User: The target is a nuclease A inhibitor-like protein from Arcicella. What site does it offer this 66-residue minibinder?

Target sequence: MLETSTDQNEVNTLKEQILPLIDDLRYPSESDEAVEYFEMEYTTAESISVQDFKLFNGIEPDKEVEAIAIEDFFEPLTRIEDWFGEEEKKYADNALKLQTLLTEKLTDIQVLKIGAVEIDVFLFGIYEENKWIGVKTILIET

Starting binder sequence: SQLERQMAALQKIKKPLFKRFRKEKKAGKRSEAWLKALEKIVFRLFRAIRRLRKAIRAQRAAQAQQ

Predicted structure:
Amino acid sequence: MLETSTDQNEVNTLKEQILPLIDDLRYPSESDEAVEYFEMEYTTAESISVQDFKLFNGIEPDKEVEAIAIEDFFEPLTRIEDWFGEEEKKYADNALKLQTLLTEKLTDIQVLKIGAVEIDVFLFGIYEENKWIGVKTILIET
Amino acid sequence: SQLERQMAALQKIKKPLFKRFRKEKKAGKRSEAWLKALEKIVFRLFRAIRRLRKAIRAQRAAQAQQ
């Protein structure tokens, strides 16, 4: 698909596909912070190290970092309970669509939890040459 | 605004309940039924806060058109 210019002109960009899925999406924590669109322009010649990710994004080099699986990031967002109403099911369905979309469109996906108490969470991967795309949010864990 | 105050009040209730849910789940000393009951209360607060946030967003959009 990347080799056909016509396909690029006829489909929504990945950003345009992500934004409707996260519009009302909040990550459950002590603070219900928005899930936000994230992108960065950075070499895709190799995987970005945690150290380089922190430096490029202006994050203090001594901040704690925990890498987690993409499944662990999405588990609280995609879980369905029998007491859920239509609203909760809609957000879970959109989160599942988001997980599917990102898994299909990105390579080298990383999920980084950065800091303590007020934790920045970045989920991102390689979309195209020199372009990393994903989402970010904030957790409060006191 | 009134909506913002209502949302802040719900968040003050939800925040410690979510913290308690996370701690009790990690400790593993409560029954599954007890944990599900607490989780349900917390997610009802999520729903209420979500609805208030939508109302605030709609109110701000209407004000920006004036």

Model: The site is largely acidic and made mostly of loops. The binder's first helix lies against the target's Pro28, Ser29 and Glu30 and reaches its terminal Glu141 and Thr142. The second helix meets the target's aromatic Trp83 and Tyr91, acidic Asp32, Glu87 and Glu88, and basic Arg26 and Arg79. All structures and outcomes here are computed, so they are plausible but unconfirmed by measurement. Each step is compared with the parent sequence, meaning the best design up to that point, and all mutations are in the binder.

User: What happens with isoleucine in place of Arg53?

Model: It is predicted to be damaging, so the parent sequence stays. Arg53, on the second helix, rests against the target's Arg26 despite their like charges and forms a salt bridge with the target's Asp32. The variant cannot be placed reliably on the target. A short, branched, uncharged side chain may lack the reach and polarity this spot needs.

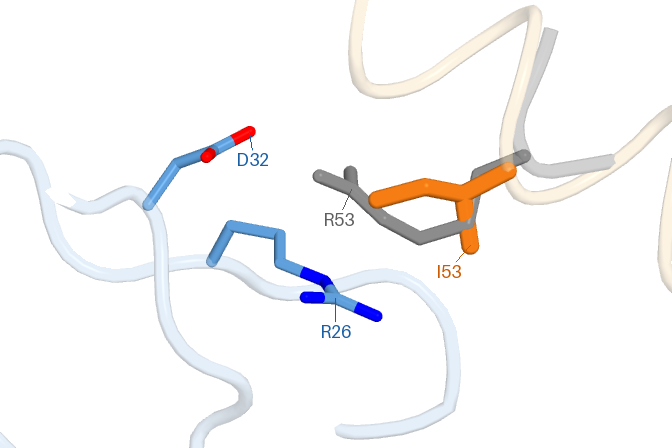
Isoleucine in place of Arg53, overlaid on the parent's pose near target Arg26 and Asp32, with the old side chain gray, the new one orange and target residues blue. The close-ups each come from a single predicted structure, whose polar contacts are dashed; the discussion ignores those that don't recur across predictions.

User: What about valine in place of Arg22 with isoleucine in place of Glu39?

Model: The pair is a predicted gain, and both mutations enter the parent sequence. On the first helix, Arg22 leaned on the target's Glu141, while valine makes no lasting contact. On the second, Glu39 paired with the target's Arg79 but sat near its Glu81, whereas isoleucine just grazes the target's Trp83. Elsewhere, binder Lys36 gains a salt bridge to target Asp82, and binder Gln11 and Arg53 lose their bonds to target Asp32. Removing an acid near an acidic surface may help, but neither mutation is tested alone.

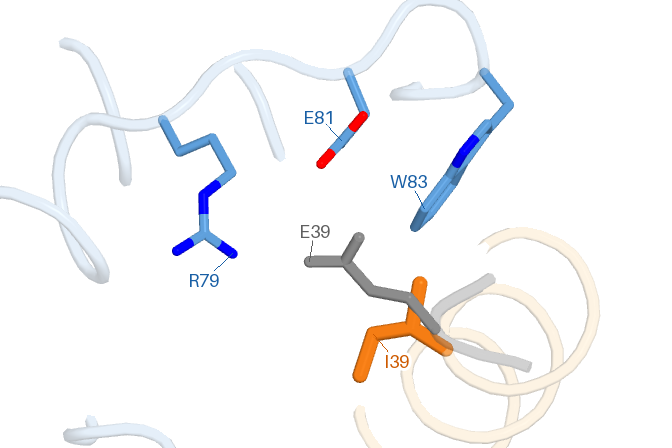
Isoleucine in place of Glu39, with target Arg79, Glu81 and Trp83.

User: And lysine in place of Arg50?

Model: This is predicted to be strongly deleterious and is dropped. From the second helix, Arg50 forms salt bridges with the target's Glu87 and Glu88 and lies against its Tyr91. With lysine, no dependable binding arrangement emerges. Positive charge alone seems insufficient here, though the contacts do not show why lysine fares so badly.

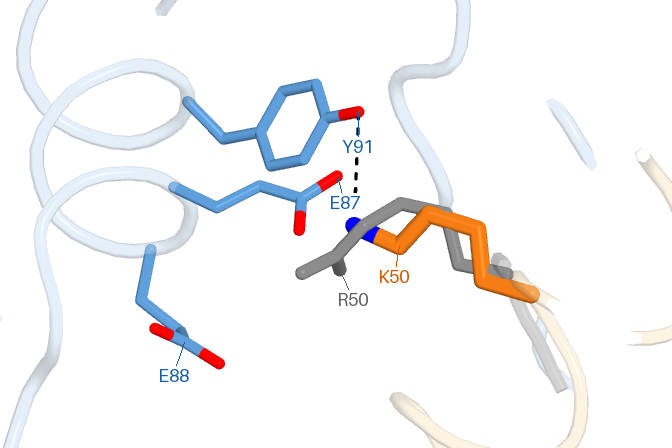
Lysine in place of Arg50, with target Glu87, Glu88 and Tyr91.

User: How does methionine in place of both Lys36 and Lys54 fare?

Model: It brings a large predicted loss, so both lysines remain. They sit toward opposite ends of the second helix, where Lys36 pairs with the target's Asp82 and Lys54 brushes the target's Asp24 and Tyr91. The variant's position on the target is uncertain. Methionine is similar in length but uncharged, so reduced attraction to the acidic surface is a possible cause.

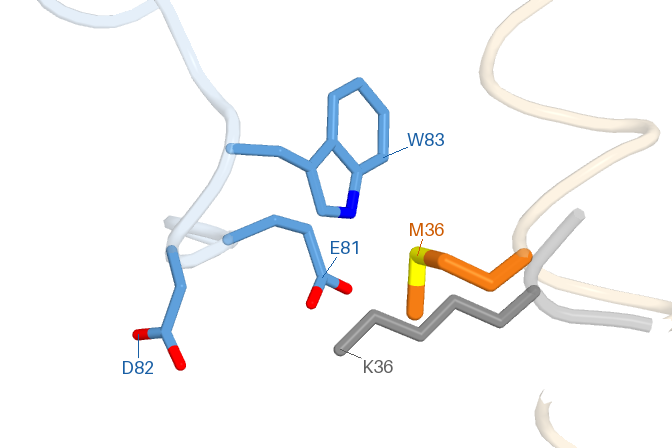
Methionine in place of Lys36, with target Glu81, Asp82 and Trp83.

User: What does asparagine in place of Phe43 do?

Model: It is predicted to be severely damaging, and Phe43 stays. This second-helix ring nestles against the target's Trp83 and Phe84, and without it the complex is poorly defined. Small, polar asparagine probably cannot cover that aromatic patch.

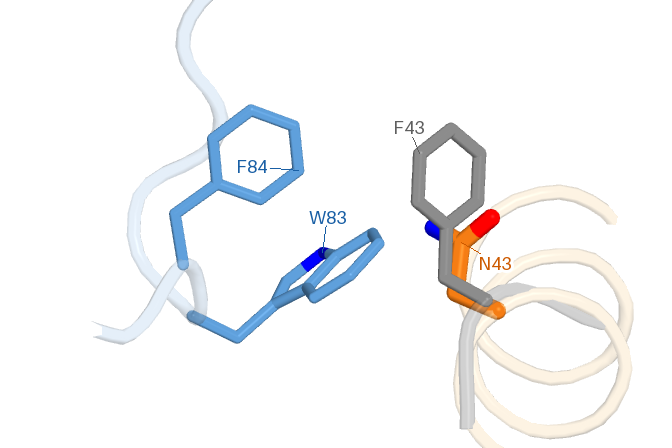
Asparagine in place of Phe43, overlaid on the parent's pose near target Trp83 and Phe84.

User: Suppose a step combines asparagine in place of Lys19, asparagine in place of Arg47 and glutamate in place of Arg53?

Model: Together they are predicted to be highly deleterious, and none is kept. In the parent sequence, Lys19 on the first helix touches target Glu30 and hydrogen-bonds to target Thr142. On the second, Arg47 pairs with target Glu88 and Arg53 lies along target Arg26. The variant has no trustworthy placement. Losing so much positive charge plausibly suits this site poorly, but no single mutation can be blamed.

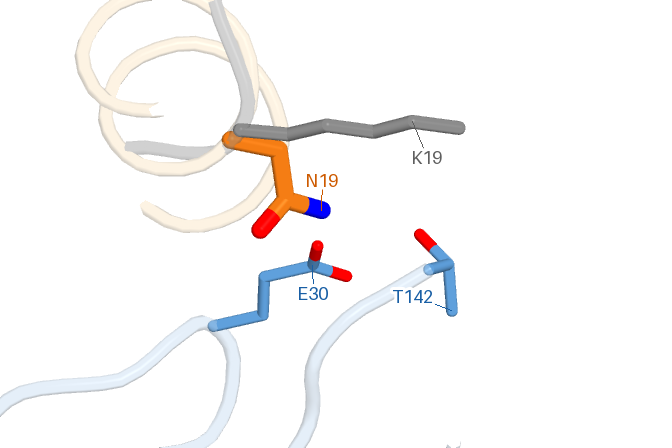
Asparagine in place of Lys19, overlaid on the parent's pose near target Glu30 and Thr142.

User: And glutamate in place of Arg53 by itself?

Model: That is also a large predicted loss, leaving the parent sequence unchanged. Arg53 sits against the target's Arg26, so an opposite charge looks attractive, yet the variant finds no convincing fit. The target's nearby acids, such as Asp32, may matter more than its arginine.

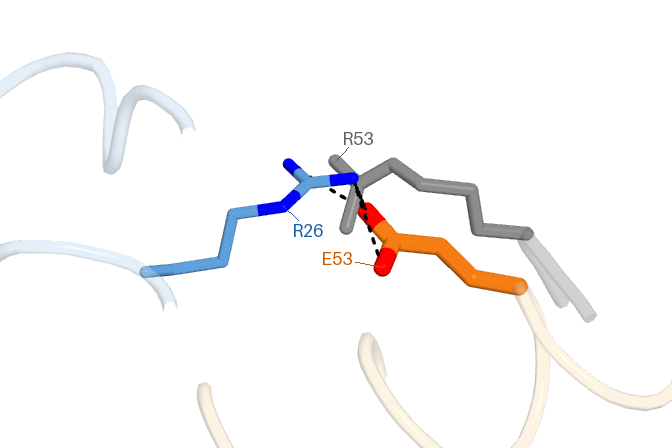
Glutamate in place of Arg53, with target Arg26.

User: What about histidine in place of Lys15, with tyrosine in place of both Phe18 and Phe46?

Model: The combination is predicted to be very damaging and is set aside. On the first helix, Lys15 touches target Glu30, and Phe18 covers target Pro28, Ser29 and Glu30. On the second, Phe46 meets target Arg26 and Asp32. The new contacts are too uncertain to read. Added hydroxyls may be hard to bury, or the lost charge may matter, but this step cannot separate those effects.

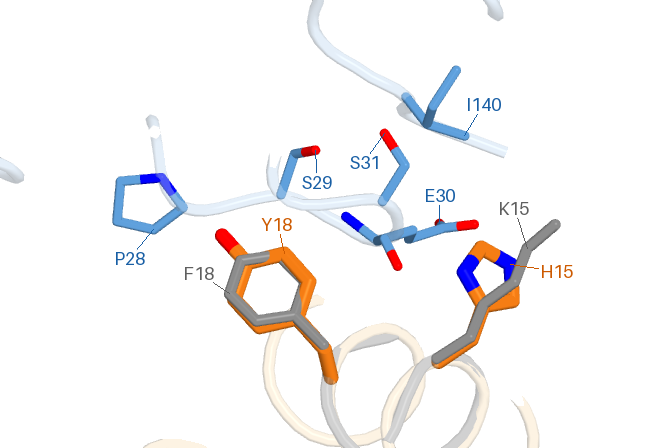
Tyrosine in place of Phe18 and histidine in place of Lys15, overlaid on the parent's pose near target Pro28, Ser29 and Glu30.

User: How about arginine in place of Lys54?

Model: The result is a predicted loss, so lysine stays. Lys54 only skims the target's Asp24 and Tyr91, whereas arginine forms salt bridges with target Asp24 and Glu87 and a hydrogen bond with target Tyr91. However, binder Arg50 loses its packing against target Glu87 and its salt bridge to target Glu88. The arginines may compete, so that the new contacts come at a neighbour's expense.

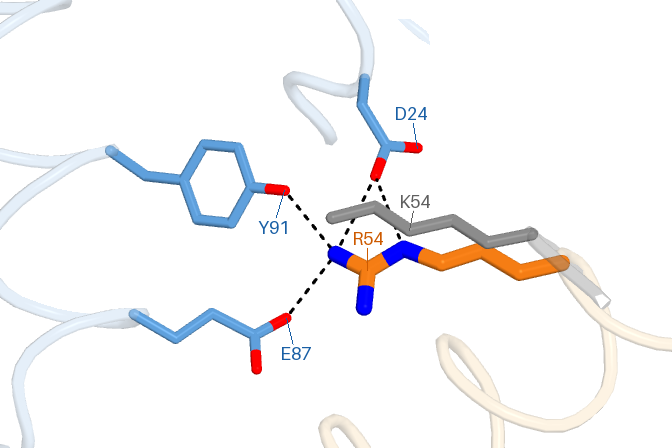
Arginine in place of Lys54, with target Asp24, Glu87 and Tyr91.

User: What happens with phenylalanine in place of Arg47?

Model: It is predicted to be strongly advantageous and joins the parent sequence. Arginine's salt bridge to target Glu88 gives way to a ring lodged among the target's Trp83, Phe84, Glu88 and Tyr91. The binder shifts, bringing its Phe43 onto target Pro28, its Arg44 onto target Trp83 and its Phe46 onto target Tyr91. In exchange, binder Lys14 loses a hydrogen bond to the backbone of target Glu30, binder Lys36 leaves target Asp82, and binder Phe43 leaves target Phe84. Burying the aromatic patch likely outweighs those costs.

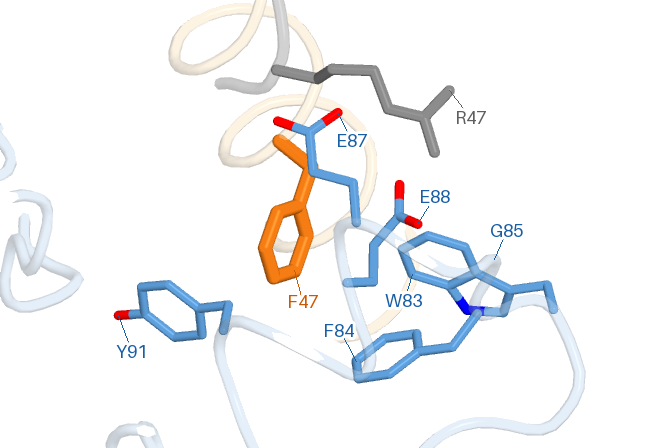
Phenylalanine in place of Arg47, with target Trp83, Phe84, Glu88 and Tyr91.

User: And isoleucine in place of Phe18 with tyrosine in place of Arg53?

Model: A large predicted loss follows, and neither is adopted. Phe18 spreads over the target's Pro28, Ser29 and Glu30, while Arg53 still adjoins the target's Arg26. No reliable complex is obtained for the variant. Isoleucine may cover the loop less well than a flat ring, although the mutation at position 53 could equally be responsible.

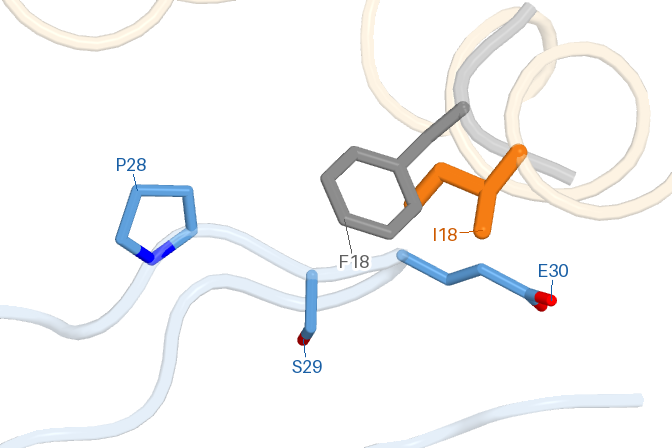
Isoleucine in place of Phe18, overlaid on the parent's pose near target Pro28, Ser29 and Glu30.

User: What does leucine in place of Arg50 do?

Model: It is predicted to be neutral, so the parent sequence keeps arginine. Arg50 now forms salt bridges with target Asp24 and Glu87, hydrogen-bonds to that aspartate's backbone and rests on target Tyr91. Leucine retains only the tyrosine contact, suggesting that nonpolar packing can make up for the polar bonds. Lysine was tried in a different parent sequence, so the two results are not directly comparable.

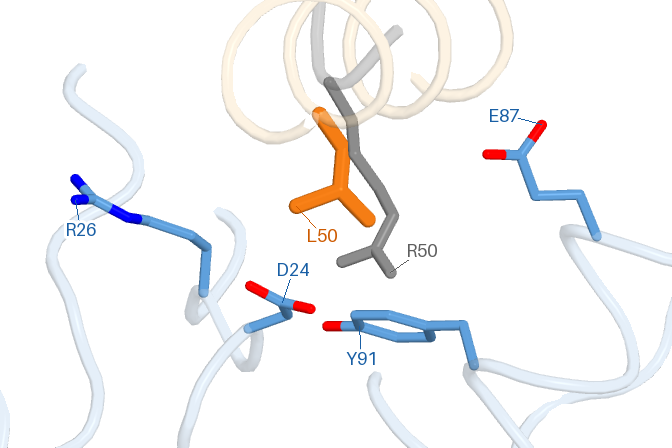
Leucine in place of Arg50, with target Asp24, Arg26, Glu87 and Tyr91.

User: How does tryptophan in place of Phe43 fare?

Model: Tryptophan is predicted to be tolerated, with no clear advantage, and is not carried forward. Phe43 contacts the target's Pro28, Arg79 and Trp83, and the larger ring keeps the proline and tryptophan. Binder Phe47 loses target Phe84, and binder Arg51 loses its salt bridge to target Glu88. There seems to be room for a bigger aromatic, with some adjustment nearby.

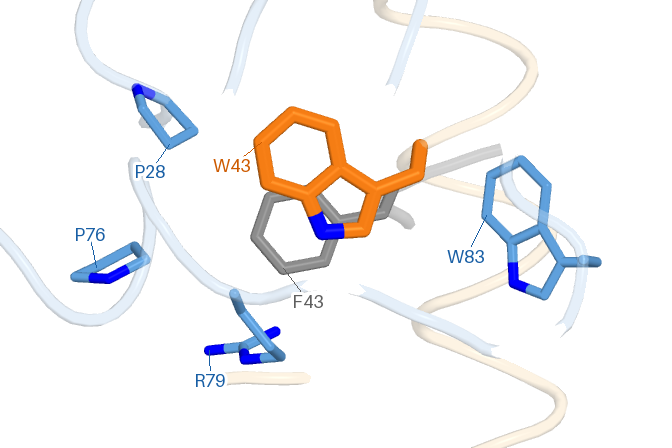
Tryptophan in place of Phe43, with target Pro28, Pro76, Arg79 and Trp83.

User: And lysine in place of Phe43?

Model: That is predicted to be severely deleterious and is discarded. Without the ring against the target's Pro28, Arg79 and Trp83, the binder has no well-defined placement. Alongside asparagine and tryptophan, this suggests the position needs a large, mostly nonpolar surface.

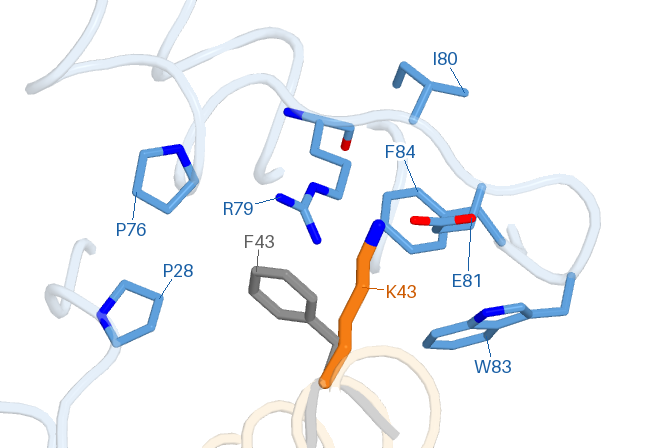
Lysine in place of Phe43, overlaid on the parent's pose near target Pro28, Arg79, Trp83 and Phe84.

User: What about glutamate in place of Arg51?

Model: The charge reversal is predicted to be neutral, and the parent sequence stands. Arg51, on the second helix, touches target Glu87 and pairs with target Glu88. Glutamate instead puts a like charge near target Glu87, which also loses its salt bridge to binder Arg50. These contacts do not explain why the outcome changes so little.

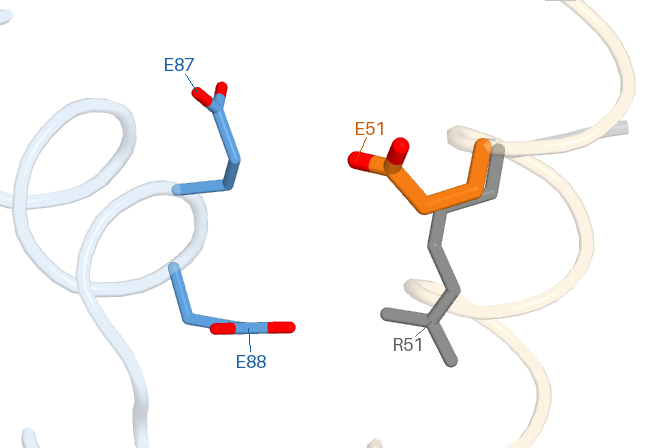
Glutamate in place of Arg51, with target Glu87 and Glu88.

User: How about arginine in place of Lys15?

Model: There is no clear predicted gain or loss, so Lys15 remains. Either side chain lies against the target's Glu30, and the two long, basic residues appear to do the same job.

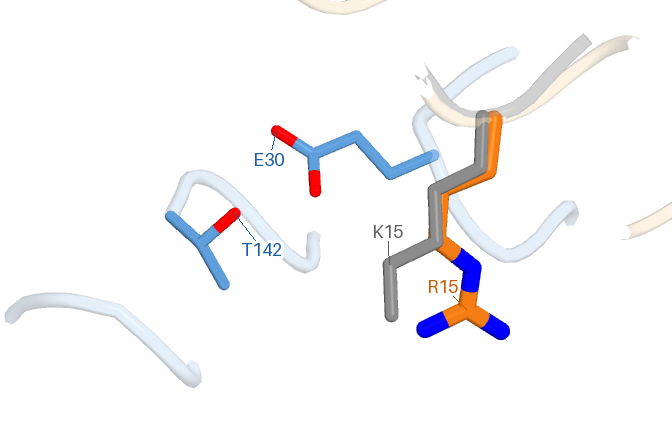
Arginine in place of Lys15, with target Glu30 and Thr142.

User: What happens with arginine in place of Val22, valine in place of Ile39 and glutamine in place of Arg44?

Model: This step is predicted to be beneficial, and all three enter the parent sequence. Where Val22 had no stable partner, the restored arginine forms a salt bridge with target Glu30, rests on target Glu141 and hydrogen-bonds to the backbone of target Thr142. On the second helix, position 39 still grazes target Arg79 and position 44 still lies on target Trp83. The contacts change most at position 22, but the gain belongs to the group.

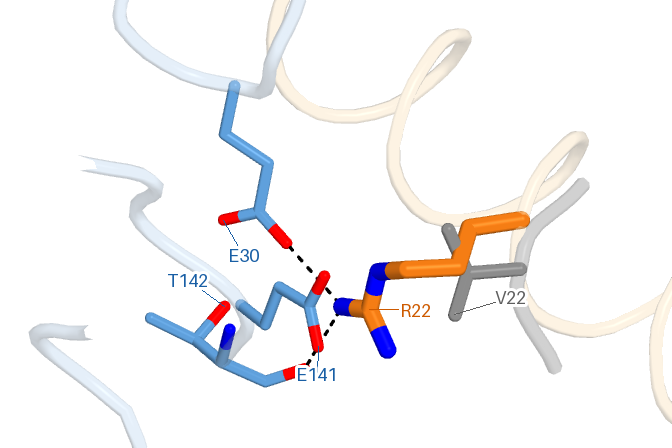
Arginine in place of Val22, with target Glu30, Glu141 and Thr142.

User: Which design is best overall?

Model: That latest one, a large predicted gain over the start. It carries valine in place of Glu39, glutamine in place of Arg44 and phenylalanine in place of Arg47.

Final binder sequence: SQLERQMAALQKIKKPLFKRFRKEKKAGKRSEAWLKALVKIVFQLFFAIRRLRKAIRAQRAAQAQQ

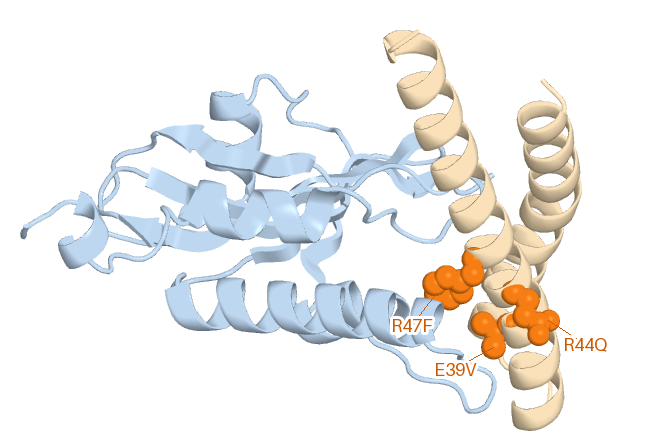
The whole final complex, with the target pale blue, the binder pale orange and side chains that differ from the start as orange spheres.

User: So what does this target want from a binder?

Model: The predictions favor an aromatic centre ringed by basic side chains. The clearest case is phenylalanine at binder position 47, against the target's Trp83, Phe84 and Tyr91. Binder position 43 suits phenylalanine or tryptophan. Binder Phe18 and Phe46 cover the loop around target Pro28, though they are only ever changed alongside other residues.

Around that centre, the best design has its Lys14, Lys15, Lys19 and Arg22 near target Glu30 and Asp32, and its Arg50, Lys54 and Arg57 paired with target Asp24. Arginine is favored at binder position 53, even beside target Arg26. There is some freedom in the binder, since arginine at 15, leucine at 50 and glutamate at 51 are each predicted to be tolerated.

The predictions argue against asparagine or lysine at binder position 43, isoleucine or glutamate at 53, and removing several positive charges together. Even conservative swaps deserve caution, as lysine at 50 and arginine at 54 are predicted losses in the parent sequence where they are tried.